# A two-helix minibinder against an AidB-like acyl-CoA dehydrogenase

The binder covered a largely helical surface of the alkylation response protein AidB-like acyl-CoA dehydrogenase from Actinomycetes. This surface combined small and aliphatic side chains with an exposed tyrosine, a loop tryptophan and several charged groups.

Target sequence, possibly a single domain: MPQERLGAAVYGIAHARQILDETLEYTKERTAFGQPIGAFQHNKFLLAELVTKAEVTQAFVDEAVLAHTTGELSAVDAAKAKYWASDVQNEILDHCVQLYGGYGYMNEYRVARAWKDARVNRIWAGSNEIMKELIGRDLGL

Starting binder, 72 residues: MSRSKFSRREIRREKRALRREFVRKVDEIPEAILAQAESMSPEEFEEAQRAGQQIALEEYIELLEAMRALEQ

Predicted structure:
């Protein structure tokens, strides 16, 4: 159902963006070798990439939501939004866990809890494998 | 055309606050469903997740309308 798939998409990207915001603040506060860990070039470039991917994904999902409110969202476009947003969500959270280091898997931290919840989002509302099957059929495959 | 009376910084701050509230409202849905998954039939589990995703979508449409109103 398109509504269900859009629900997973809007949740997935909002969840990822909130955790990424929290992780960004963490990287500004935690230091190593005399500077914040976010200032090391590898981490800076990673965070820039994740923020950009989140913003691109948000724009795509918002367009799908607007099409839904006017009755113009196809089932295939809903499948695209759902699978992409949930995969981006999981990708972002995997990196956030890595940036937290030893704290990233522990349930007492929001990122660890979010990471566990994000795994379910790839399965719910039609698994991402089912979403890709729908898209493939639309391509004539 | 937009005639916003707020600065770009104020608009970004308010949008971020609205997104946080959205996540707070819907963040419990996956965890609540998973906590009871072992006591659910497959049909009950599917209905619970469908209902949860519909709530998330309805809340997000309200959020999107609120964020667009900030641009007015």
């Amino acid at each position: 159902m398109p509504q269900e798939r859009l629900g997973a998409a809007v949740y997935g990207i909002a969840h990822a963006r909130q955790i990424l915001d929290e992780t960004l603040e963490y990287t500004k506060e935690r230091t190593a070798f005399g500077q914040p860990i976010g200032a090391f070039q590898h981490n800076k470039f990673l965070l820039a990439e994740l923020v950009t991917k989140a913003e691109v994904t948000q724009a795509f999902v918002d367009e799908a939501v607007l099409a839904h409110t006017t009755g113009e969202l196809s089932a295939v476009d809903a499948a695209k939004a759902k699978y992409w947003a949930s995969d981006v969500q999981n990708e972002i959270l995997d990196h956030c866990v890595q940036l937290y280091g030893g704290y990233g898997y522990m349930n007492e931290y929001r990122v660890a809890r979010a990471w566990k919840d994000a795994r379910v989002n790839r399965i719910w509302a039609g698994s991402n494998e089912i979403m890709k099957e729908l898209i493939g059929r639309d391509l004539g495959l | 055309m937009s005639r916003s009376k707020f600065s770009r910084r104020e608009i970004r701050r308010e949008k971020r606050a609205l997104r946080r509230e959205f996540v707070r409202k819907v963040d419990e849905i996956p965890e609540a469903i998973l906590a009871q998954a072992e006591s659910m039939s497959p049909e009950e589990f599917e209905e619970a997740q469908r209902a949860g995703q519909q709530i998330a979508l309805e809340e997000y449409i309200e959020l999107l309308e609120a964020m667009r109103a900030l641009e007015q």

All structures and effects on binding described here were computed, and none was measured. Each step made a replacement in the parent, meaning the best design up to that point.

## Helix 2 beside target L6 and V65

L57H made the modelled interaction much weaker. The binder's L57 had rested against target Q3, L6 and H68, whereas the histidine variant could not be placed reliably. A polar ring was probably a poor substitute for leucine on this partly hydrophobic patch.

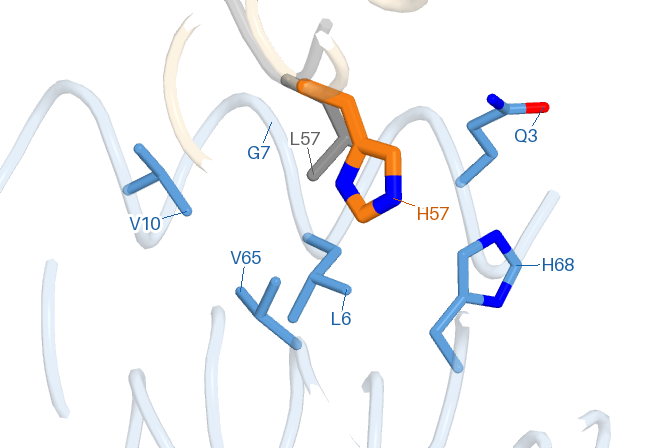
L57H near target Q3, L6 and H68, with the old side chain in gray, the new one in orange and target residues in blue. The close-ups each come from a single predicted structure, whose polar contacts are dashed; the discussion ignores those that don't recur across predictions.

L57Y was also predicted to be severely damaging, and again no dependable binding arrangement emerged. Taken with the histidine result, this suggested that the site suited a compact aliphatic group better than a rigid ring.

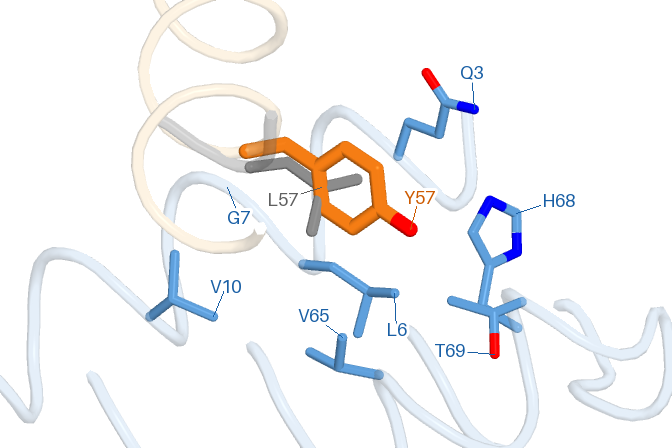
L57Y near target Q3, L6, V65 and H68.

With Y60A, the modelled interaction became stronger, and this variant became the parent. The tyrosine had touched target V10, D62 and V65 and hydrogen-bonded to Q58 and D62, while alanine kept only the valine contacts. Removing the ring may have let helix 1 settle differently, since binder V23, V26 and D27 newly reached target R17, A14 and Q18, respectively, although some other contacts disappeared.

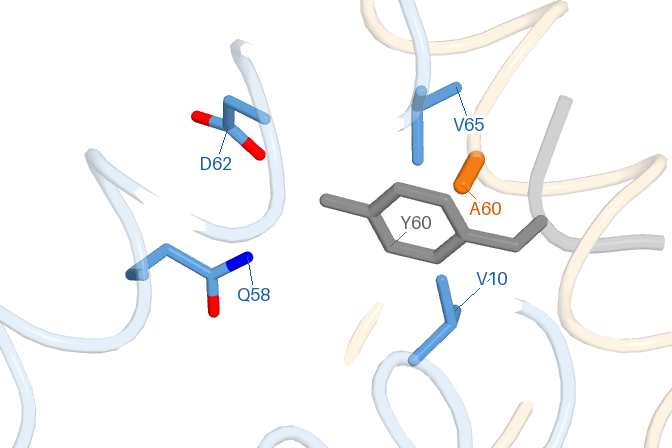
Y60A beside target V10, Q58, D62 and V65.

## From target D62 to Y11 and W124

R19Y, in helix 1, sharply weakened the modelled interaction. Despite the like charge of target R17 nearby, the binder's arginine had lain against R17 and Q58 and formed a salt bridge with D62. Tyrosine retained only the Q58 contact, so losing the charge pair was a likely cause.

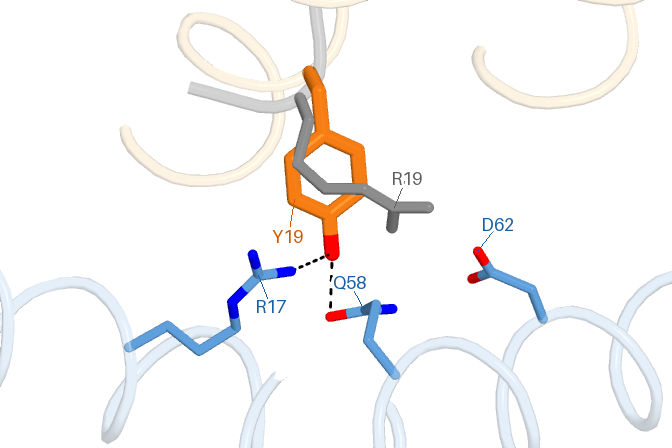
R19Y beside target R17, Q58 and D62.

P30S was predicted to be advantageous and was carried forward. Proline in helix 1 had simply touched target Y11 and H15, whereas serine hydrogen-bonded to both. Its small hydroxyl group appeared well matched to these polar rings, and removing a proline may also have steadied the helix.

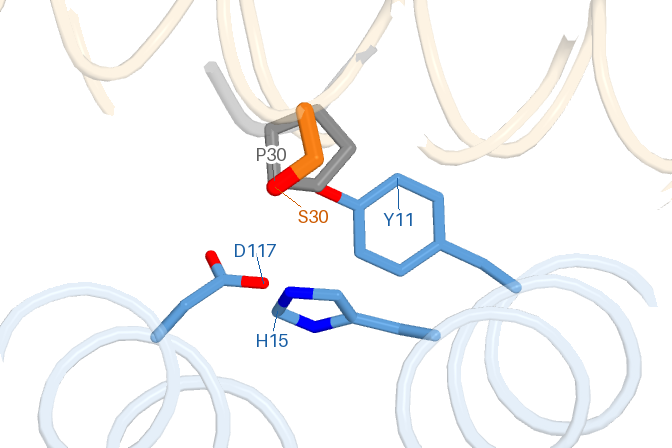
P30S beside target Y11, H15 and D117.

E46D, in helix 2, was tolerated in the prediction but not retained. Glutamate had leaned against target W124, which the shorter aspartate scarcely reached, suggesting that this contact contributed little.

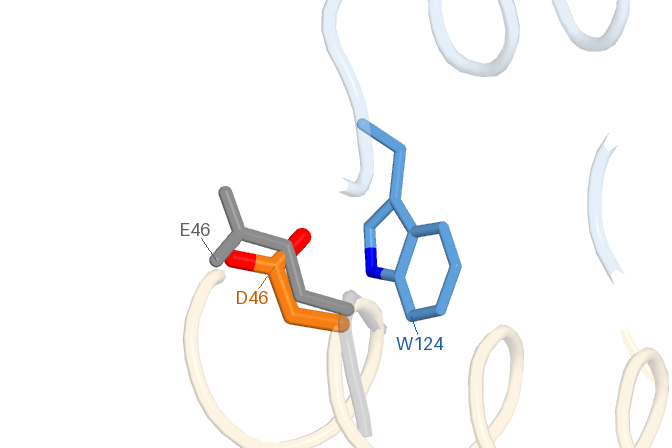
E46D beside target W124.

The modelled interaction became far weaker with R19Q. Glutamine only grazed target R17, Q58 and D62, and the salt bridge was gone. As with tyrosine here, binder Q49 also lost its hydrogen bond to target Y11. Both results pointed to a need for arginine's reach and positive charge.

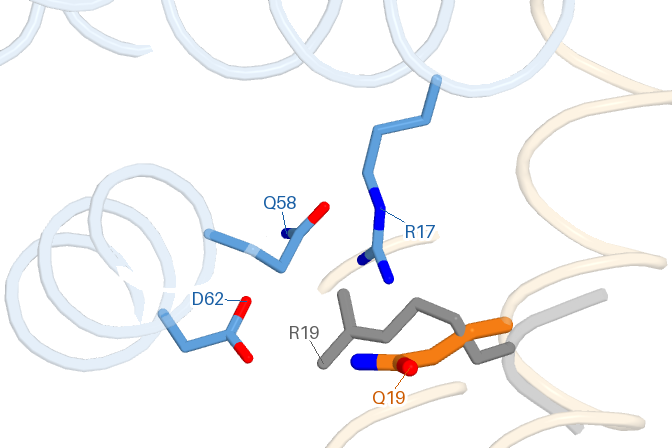
R19Q beside target R17, Q58 and D62.

Q49V was predicted to be highly damaging. The helix 2 glutamine had hydrogen-bonded to target Y11 and D117, whereas valine made a nonpolar contact with W124. That contact evidently could not make up for the missing amide.

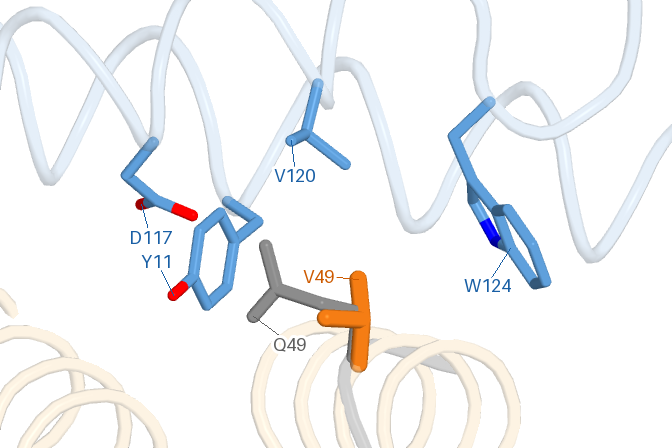
Q49V among target Y11, D117, V120 and W124.

## Target R113 and the surface around Y11

E31R left the modelled interaction essentially unchanged, and the parent was kept. The helix 1 glutamate had formed salt bridges with target R110 and R113, while arginine found no lasting partner. Such charge pairs may be worth little when exposed to water.

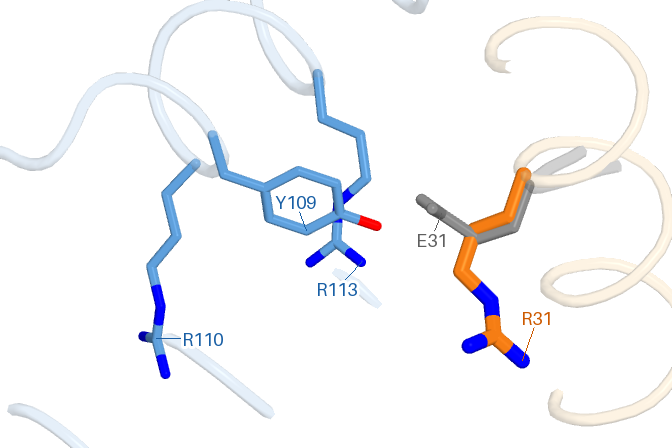
E31R near target R110 and R113.

A56R, in helix 2, weakened the modelled interaction greatly. Both side chains touched target Y11, but with arginine present, binder F22 lost contact with target V10, and binder V26 with Y11. The long, charged side chain probably crowded a space that alanine fitted.

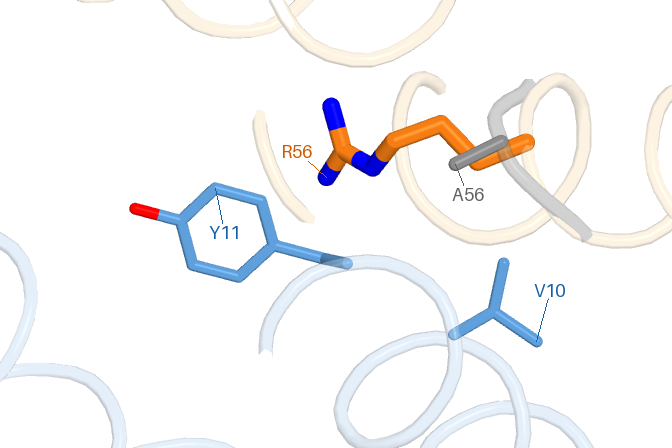
A56R beside target V10 and Y11.

For Q53D, the predicted damage was large. The helix 2 glutamine had lain across target G7, A8 and Y11 and hydrogen-bonded to N121 and W124. The aspartate variant had no trustworthy placement, so its contacts were unknown. A shorter, charged side chain unable to donate hydrogen bonds was plausibly ill suited to this close fit.

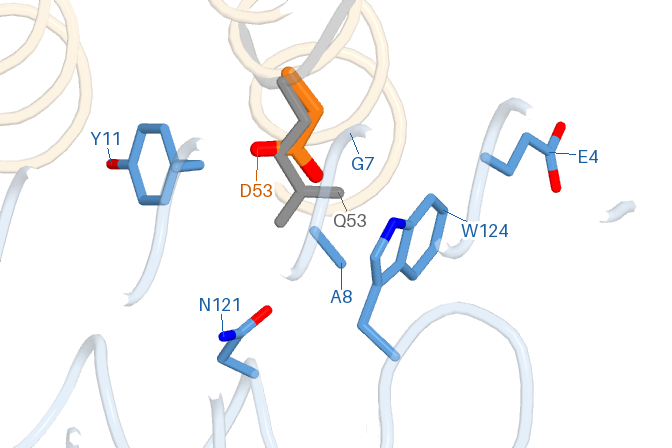
Q53D, laid onto the parent's pose, near target G7, A8, Y11, N121 and W124.

E46N was predicted to be tolerated and was not adopted. Asparagine preserved the contact with target W124 without a negative charge. Together with E46D, this implied that neither charge nor length was critical here.

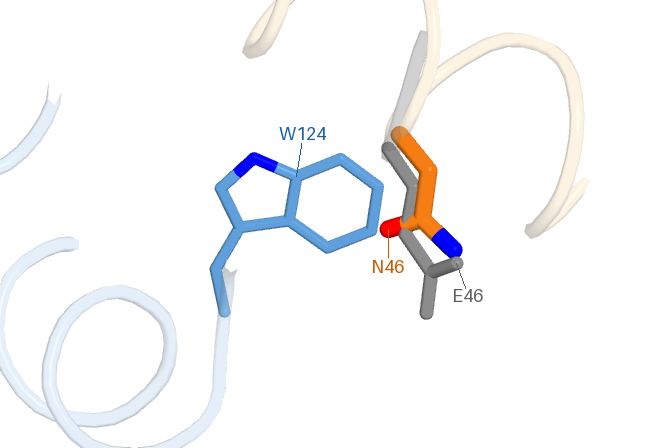
E46N beside target W124.

## The edge from target Q18 to V120

D27A strengthened the modelled interaction and gave the next parent. The helix 1 aspartate had touched target Q18 and paired with R110, but also sat near the like-charged target E22. Alanine kept the Q18 contact, and binder S30 gained a hydrogen bond to target D117. Relief of repulsion and alanine's preference for helices may have outweighed the loss of salt bridges from both binder D27 and E31 to R110.

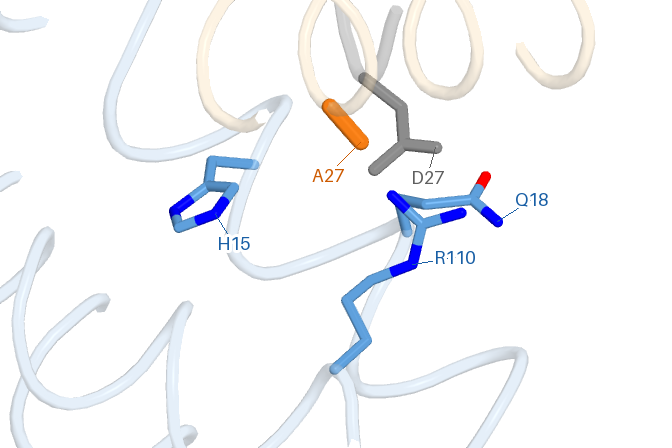
D27A near target H15, Q18 and R110.

L34V had no appreciable effect on the modelled interaction and was set aside. Valine, like leucine, lay against target R113 and D117, so the smaller hydrophobic group apparently sufficed at this helix 1 position.

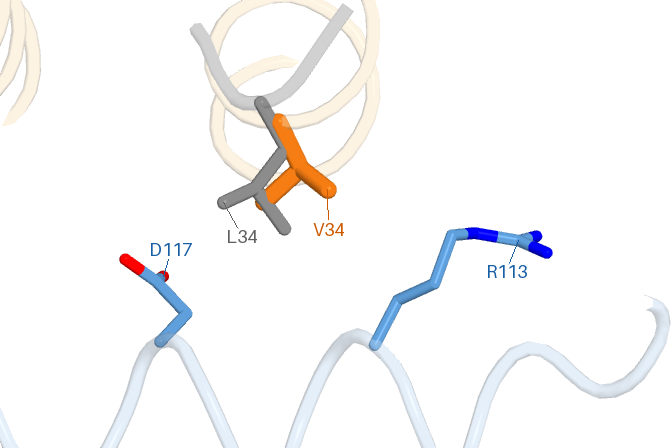
L34V beside target R113 and D117.

The prediction for F45S was likewise neutral, leaving the parent in place. The helix 2 phenylalanine had touched target V120, whereas serine made no persistent contact. The ring therefore seemed dispensable.

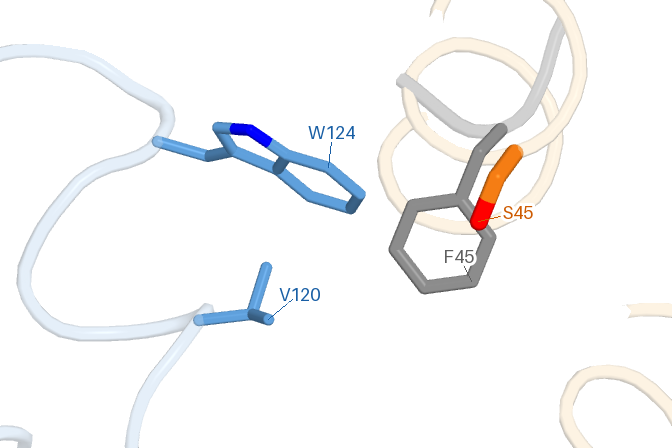
F45S near target V120 and W124.

E31D was predicted to be tolerated and was not kept. Aspartate maintained the salt bridge to target R113 and added one to R110. The lack of benefit agreed with E31R in suggesting that charge pairing here mattered little.

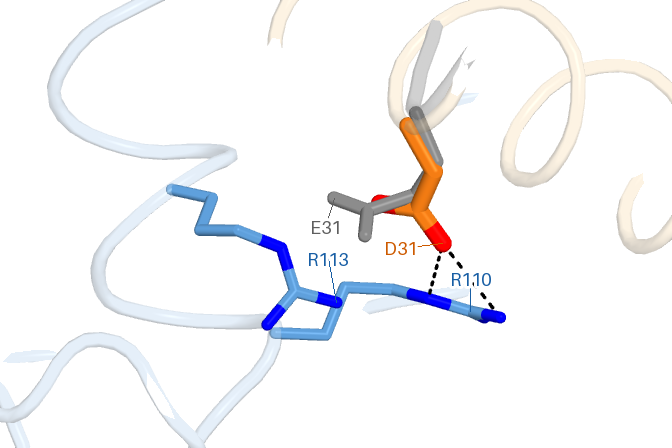
E31D beside target R110 and R113.

## The complete interface

The best design carried Y60A+P30S+D27A. Its modelled interaction was much stronger than that of the starting binder, and its interface was predicted with confidence.

Final binder: MSRSKFSRREIRREKRALRREFVRKVAEISEAILAQAESMSPEEFEEAQRAGQQIALEEAIELLEAMRALEQ

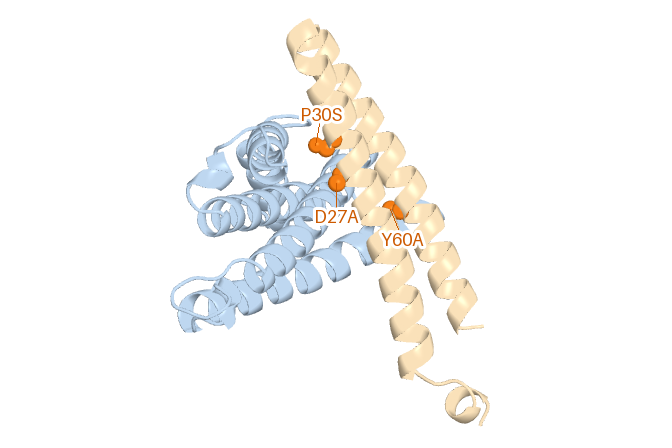
The final complex, with the target in pale blue, the binder in pale orange and side chains that differ from the start as orange spheres.

The predictions favored a binder supported by R19, Q49, Q53 and L57. Position 19 called for a long, positive side chain reaching target D62, and position 57 for an aliphatic one against target Q3, L6 and V65. Glutamine suited positions 49 and 53, which hydrogen-bonded to target D117 and N121, respectively, in the final model.

Small side chains were favored elsewhere, with alanine at binder positions 27, 56 and 60 and serine at 30, where it bonded to target Y11, H15 and D117. Binder positions 31, 34, 45 and 46 accepted the replacements tried without predicted gain. The models argued against rings at 57, neutral residues at 19, bulk at 56 or 60, valine at 49, and aspartate at 27 or 53.